# A nanobody against a YlxR domain-containing protein

The starting design is a nanobody (VHH) directed at a YlxR domain-containing protein from Actinomycetes, and the modelling cannot say with confidence where it sits on that target. All structures and binding effects here come from computation, not from measurement.

Target sequence: MATTSHVPERTCVGCRGRAPRAQLLRLVTTQGGELAVDVRAVAPGRGAWIHPDPECLALAERRNAFGRALRVSGSPDATPVRQWLDRDAGGS

Starting nanobody: QVQLVESGGALVQPGGSLRLSCAASGFAGSMVKYRWYRQAPGKEREWVAAIWERSQFTTYEDSVKGRFTISRDDARNTVYLQMNSLKPEDTAVYYCAARSRQYDEKQYITWISLHWGQGTQVTVSS

Predicted starting complex, target first:
């Protein structure tokens, strides 16, 4: 009873699939309107969730899913998310 | 406890082929990416290939493109590096690395720095 297997799920803004939120990156906007990766998922404010995967990033960009999910005008710059993914690719 | 175990390193002749394996255990379905690195004697460790766990998107270092193929077997939690048309300059210890997320009770996404295997020796010599 004290430990449950209940795990909050979120919808990936790229592929639209549901996943446990531990498997997703949380994204927020900065004051400058850029996306920022909230690695620990603790930043205040509205967030969007995405698989840490280049396919999901490409889908979200094509659909302007970040702008809709974060309720901001235009298409937020996804460069910080792409850089975050690339820093773990070992030079690619 | 995250463990990566490489196997398949061997002595082969130039032009030969070899398949390396990297078996992963201790991850609770939170793998993000696998990478192969290599380190030749007296040189820095260099990146070779990467595969994203979910999409299986692959990337390669330029000198191995067209000769090496990284792939993943979902059923066995194993990543492979198929090495064809091997050259003496491919001689190195090959390392598997992976990045995973840990689930904790606060539901933070916690990135674990690259976890490395022990390496497997590939020697290309006539």
């Amino acid at each position: 009873m004290a430990t449950t297997s209940h795990v909050p799920e979120r919808t990936c803004v790229g592929c639209r699939g549901r996943a446990p939120r531990a498997q997703l990156l949380r994204l927020v906007t900065t004051q400058g309107g850029e996306l920022a990766v909230d690695v620990r998922a603790v930043a205040p404010g509205r967030g969007a969730w995405i698989h840490p995967d280049p396919e999901c990033l490409a889908l979200a960009e094509r659909r302007n899913a970040f702008g809709r999910a974060l309720r901001v005008s235009g298409s937020p710059d996804a460069t910080p998310v792409r850089q975050w993914l690339d820093r773990d690719a070992g030079g690619s | 406890q995250v463990q990566l175990v490489e196997s398949g390193g061997a002595l082969v002749q130039p032009g030969g082929s070899l398949r390396l394996s990297c078996a992963a255990s201790g991850f609770a379905g939170s793998m993000v990416k696998y990478r192969w690195y290599r380190q030749a004697p007296g040189k820095e460790r260099e990146w070779v290939a990467a595969i994203w766990e979910r999409s299986q998107f692959t990337t390669y270092e330029d000198s191995v493109k067209g000769r090496f193929t990284i792939s993943r077997d979902d059923a066995r939690n194993t990543v492979y590096l198929q090495m064809n048309s091997l050259k003496p300059e491919d001689t190195a210890v090959y390392y598997c690395a992976a990045r995973s997320r840990q689930y904790d009770e606060k539901q933070y996404i916690t990135w674990i720095s690259l976890h490395w295997g022990q390496g497997t020796q590939v020697t290309v010599s006539s």

Residues are numbered sequentially along each chain, not by an antibody scheme. Every replacement is in the binder, and each mutant is compared with the parent, the best design up to that point.

## The three binding loops

What does S55V do in CDR2, where the serine has no assignable target partner?

Prediction: The mutant comes out behind and is dropped. Valine trades a hydroxyl for a branched, nonpolar side chain, but the binder's placement stays too uncertain for contacts to explain the result.

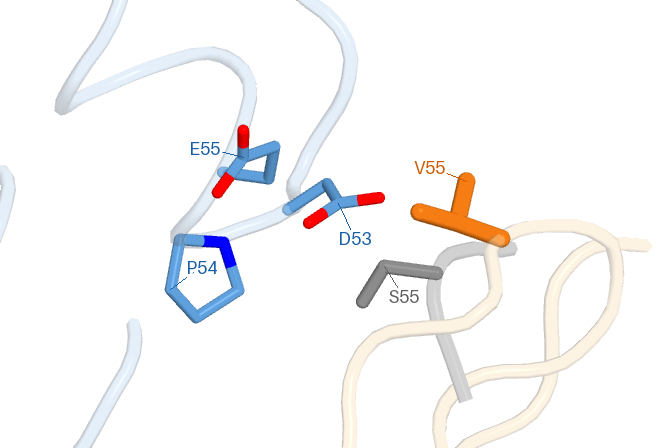
S55V beside target D53, P54 and E55, with the old side chain gray, the new one orange and target residues blue. These views use one predicted model apiece and draw its polar contacts as dashes; the description keeps to bonds found in a majority of the models.

How does W111F fare, shrinking a CDR3 aromatic ring whose contacts are unknown?

Prediction: Computed affinity is about the same, and W111 stays. Phenylalanine may be an adequate stand-in, although neither version has a dependable position on the target.

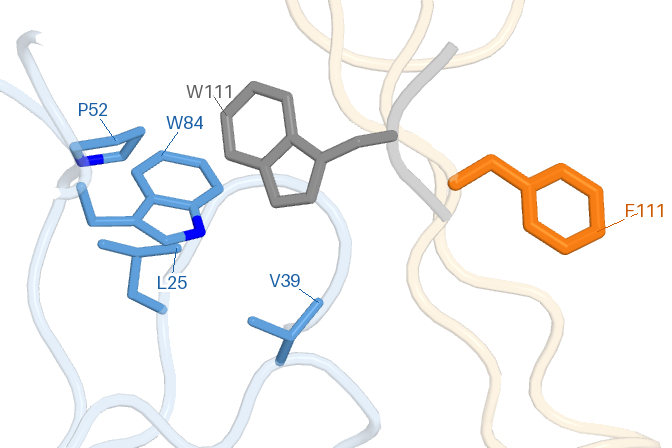
W111F with target L25, V39, P52 and W84.

What follows from R101E, a charge reversal at a CDR3 position with no established partners?

Prediction: Predicted affinity falls, so the arginine remains. A negative charge may be unwelcome here, but the complex is too poorly defined to show why.

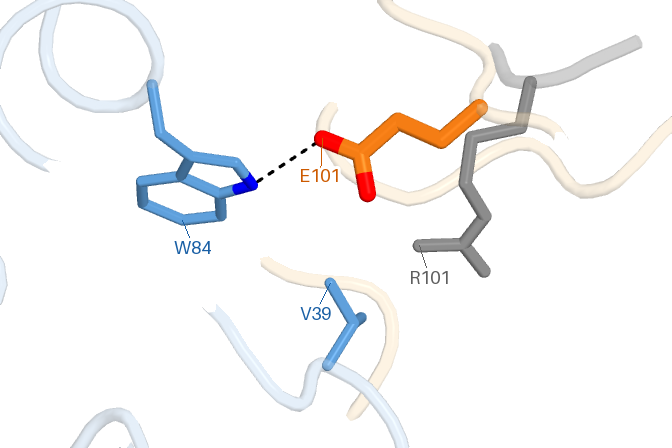
R101E near target V39 and W84, with the old binder laid onto the new pose.

What happens when W52L replaces a CDR2 tryptophan whose neighbours on the target are uncertain?

Prediction: The replacement is computed to be unfavorable and is not kept. Leucine is hydrophobic but lacks the broad, flat ring; no reliable contacts show whether that is the cause.

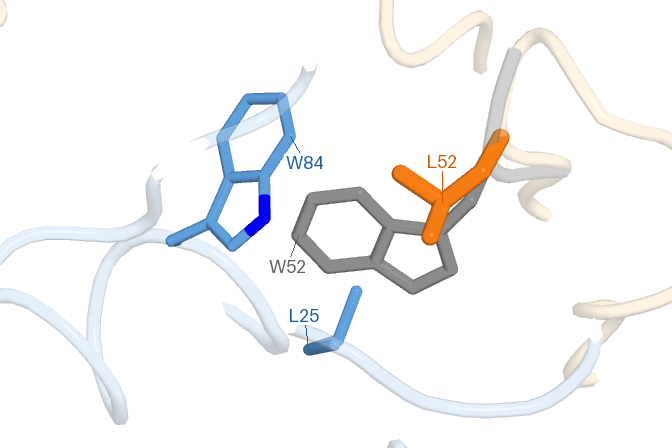
W52L near target L25 and W84, with the old binder superimposed on the new pose.

And W52V, which puts a still shorter side chain in the same place?

Prediction: This too is a predicted loss, and the tryptophan stays. The binder's position remains unresolved, though the reduction in side-chain surface is a plausible reason.

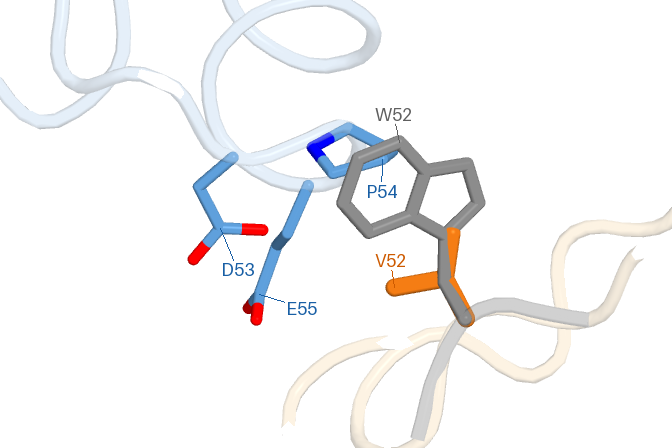
W52V beside target D53, P54 and E55, with the old binder overlaid on the new pose.

How does S55Y compare, moving the CDR2 hydroxyl onto a large aromatic ring?

Prediction: It comes out behind the parent and is set aside, again without a trustworthy placement. Taken with valine, tyrosine suggests that added bulk suits this position poorly.

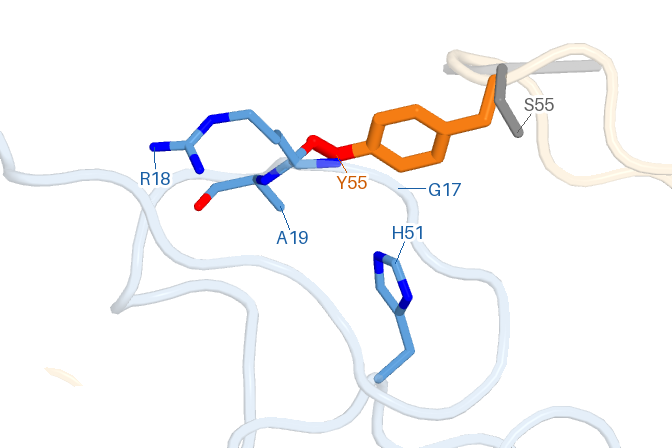
S55Y with target G17, R18, A19 and H51, the old binder laid onto the new pose.

What about S55I, which exchanges that serine for a branched hydrocarbon?

Prediction: Modelled affinity falls, and S55 is retained. There are no firm contacts to interpret, but all three alternatives are larger and more hydrophobic than serine.

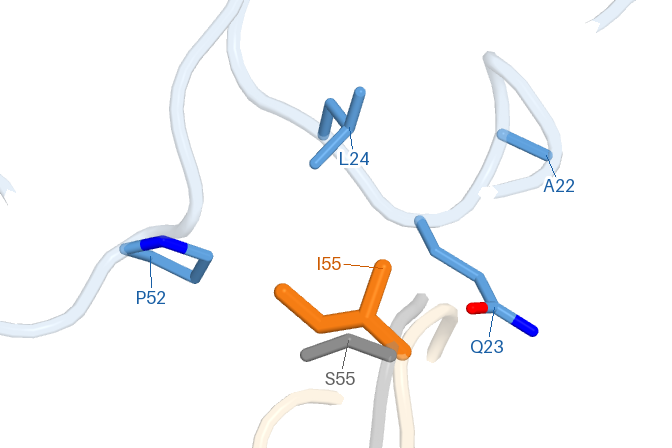
S55I with target A22, Q23, L24 and P52, the old binder aligned to the new pose.

What does W52M do, putting a flexible, unbranched side chain in place of the CDR2 tryptophan?

Prediction: Methionine comes out behind, and the parent keeps W52. Neither complex is defined well enough to compare contacts, but methionine, like leucine and valine, may offer too little surface to stand in for the ring.

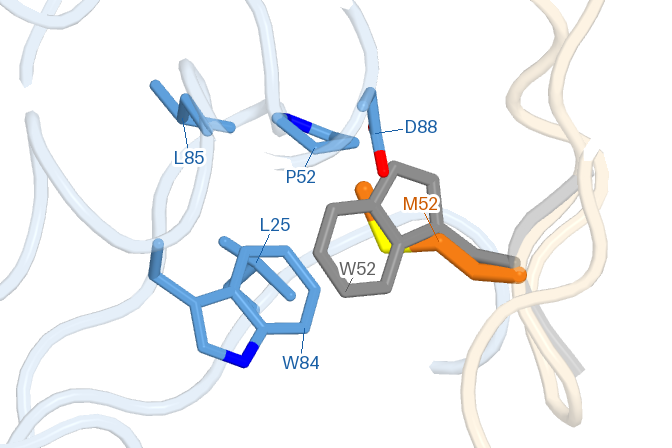
W52M with target L25, P52, W84, L85 and D88, the old binder superimposed on the new pose.

In CDR1, what comes of V32K, at a valine with no clear target contact?

Prediction: The long, charged lysine is computed to be unfavorable, so valine stays. With the binder's orientation still in doubt, the cause is unknown.

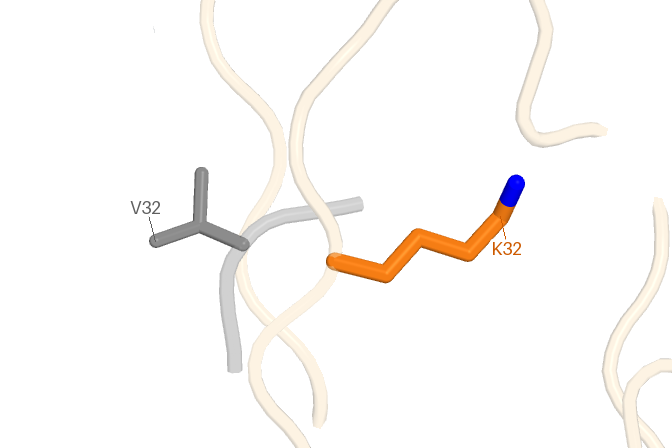
V32K with the old binder laid onto the new pose and no target residue near enough to draw.

What is the effect of T59Y, enlarging a CDR2 threonine whose partners are also undetermined?

Prediction: A predicted loss leaves the starting design as the parent. The ring might crowd its surroundings, but no credible arrangement of the complex is available to confirm that.

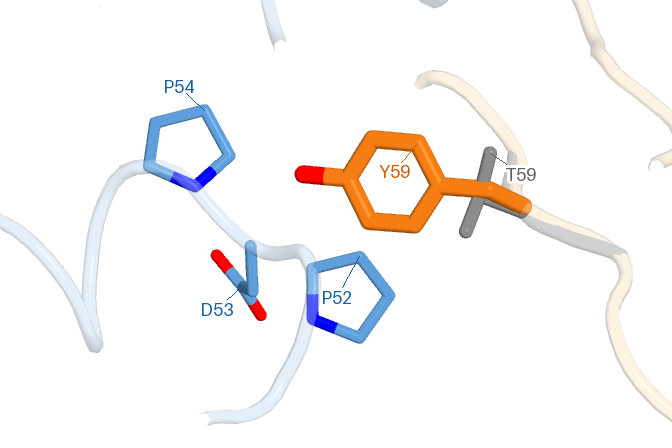
T59Y near target P52, D53 and P54, with the old binder overlaid on the new pose.

## CDR2 and CDR3 side chains

How does F57R fare, exchanging a CDR2 phenylalanine with no definable contacts for a flexible, positive side chain?

Prediction: Predicted affinity rises, and this mutant becomes the parent. The binder now takes a defined position, with R57 resting against target P54. Arginine's hydrocarbon stem can lie along a proline while its charged tip stays in water, which may suit this site better than a wholly nonpolar ring.

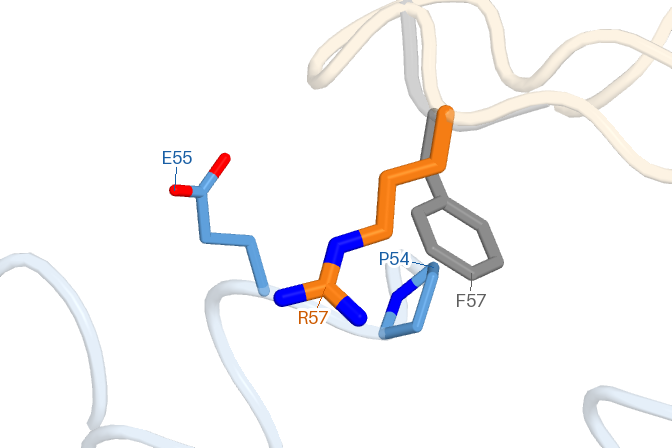
F57R beside target P54 and E55.

Binder R101 in CDR3 hydrogen-bonds to the backbone of target A22 and L24 and leans on L24. What does R101M do?

Prediction: The mutant comes out ahead and is carried forward, with F57R, as the new parent. M101 nestles against target L24, L25 and P52. Elsewhere, binder R99 gains a hydrogen bond to the backbone of target W84, and binder I109 meets target R40. A flexible, uncharged side chain probably matches this leucine and proline patch well enough to outweigh the lost hydrogen bonds.

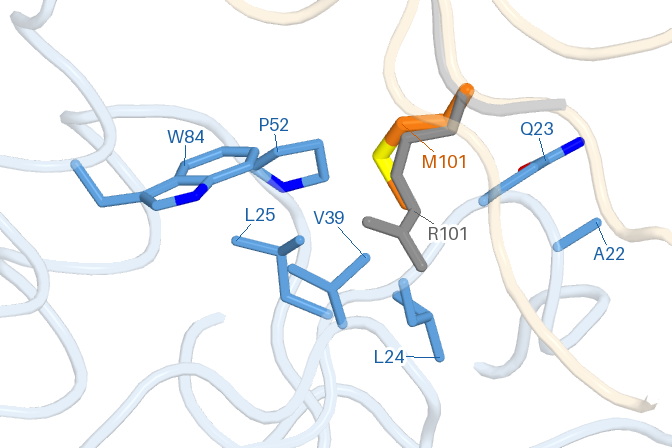
R101M among target A22, Q23, L24, L25, V39, P52 and W84.

Binder W52 now lies against target P54 and L85. What is the effect of W52S?

Prediction: The predicted loss is large, and the parent stands. With serine here, the binder no longer has a reliable placement at all. Since leucine, valine and methionine also came out behind in the starting design, the likely requirement is tryptophan's broad ring, beyond hydrophobicity alone.

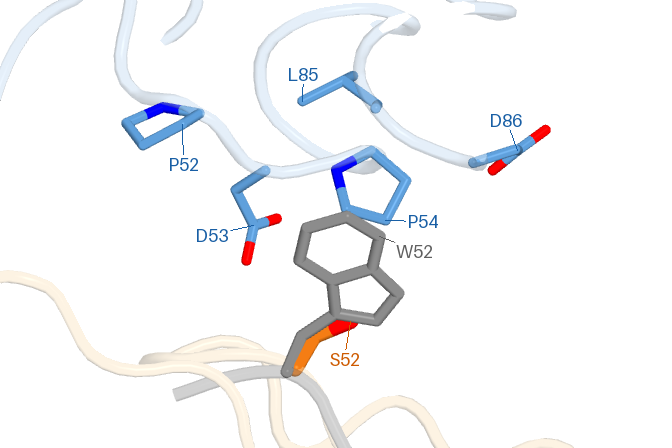
W52S laid onto the parent's pose, with target P52, D53, P54, L85 and D86.

Binder M101 touches target L24, L25 and P52. How does M101T compare?

Prediction: Threonine is computed to be unfavorable, so methionine stays. T101 hydrogen-bonds to the backbone of target A22 and contacts Q23, but it gives up the nonpolar patch, and the bond from binder R99 to target W84 disappears. Threonine is probably too short and polar to do the same job.

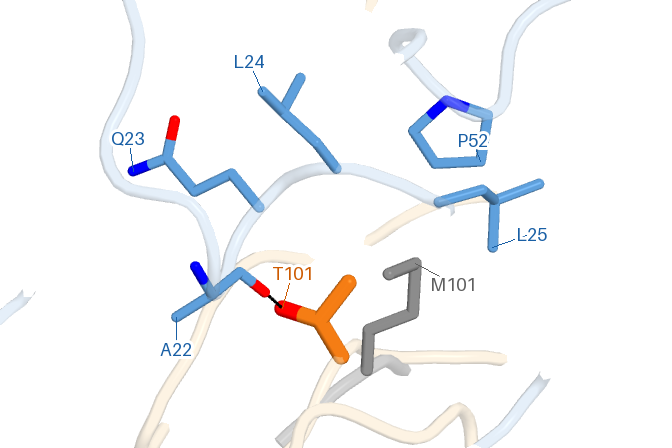
M101T with target A22, Q23, L24, L25 and P52.

Binder Y108 in CDR3 only grazes target R40 and V42. What changes with Y108H?

Prediction: The two designs are about level in predicted affinity, and the parent keeps its tyrosine. H108 brushes target R40, while binder M101 adds a contact with target Q23. So marginal a position presumably has little to gain or lose from a change of ring.

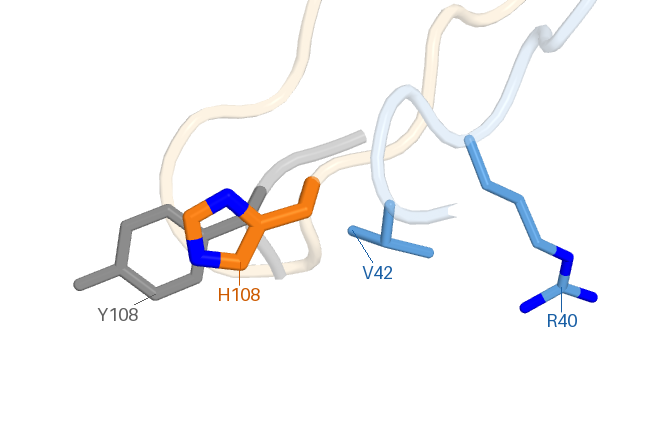
Y108H next to target R40 and V42.

Binder R54 in CDR2 hydrogen-bonds to target H51 and sits against both H51 and D53. How does R54H fare?

Prediction: It brings a predicted gain and becomes the parent. H54 still touches both target residues, without the hydrogen bond. Binder R57 now reaches target E55 and forms a salt bridge with it, while binder K33 loses its bond to the backbone of target L85. The benefit may be indirect, with the compact histidine letting the loop settle so that R57 finds its partner.

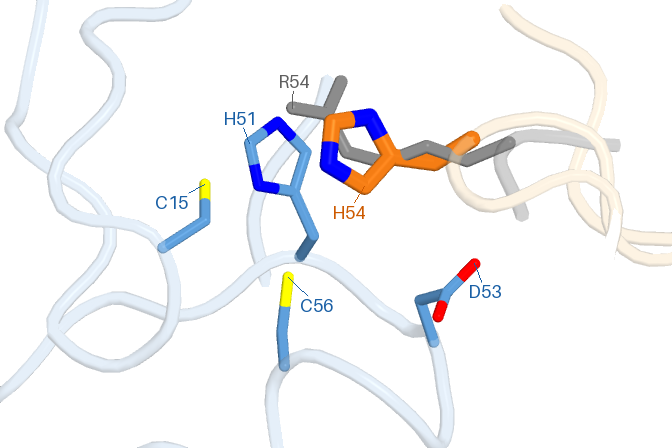
R54H with target C15, H51, D53 and C56.

## The whole interface

The best design of the series is R54H/F57R/R101M. It comes out far ahead of the start in the prediction, and its interface is modelled with moderate confidence.

Final nanobody: QVQLVESGGALVQPGGSLRLSCAASGFAGSMVKYRWYRQAPGKEREWVAAIWEHSQRTTYEDSVKGRFTISRDDARNTVYLQMNSLKPEDTAVYYCAARSMQYDEKQYITWISLHWGQGTQVTVSS

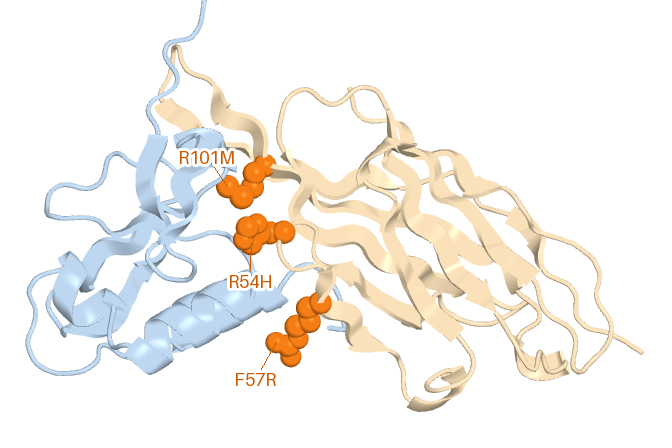
The whole final complex, with the target pale blue, the binder pale orange and the side chains that differ from the start as orange spheres.

The predictions favor a CDR2 fitted closely to the target stretch from H51 to E55. Binder W52 is central, covering target P52, D53, P54 and L85. Around it, the preferred binder residues are a compact histidine at 54, an arginine at 57 that can pair with target E55, and a small, polar serine at 55. That serine hydrogen-bonds to target D53 through both backbone and side chain, which may explain why its bulkier replacements fare worse.

In CDR3, the predictions favor a flexible, nonpolar side chain at binder position 101, where methionine ends up against target Q23 and P52. Binder R99 forms a salt bridge with target D88, binder T110 bonds to the backbone of target V39, and binder I112 rests on target W84, although no mutant tests these three. Binder positions 108 and 111 each tolerate the one alternative ring tried.

The choices to avoid, by the same predictions, are smaller non-aromatic residues at binder position 52, bulky ones at 55, and charged or short polar ones at 101. Lysine at 32 and tyrosine at 59 are also disfavored, though both are judged only on a binder whose placement is uncertain.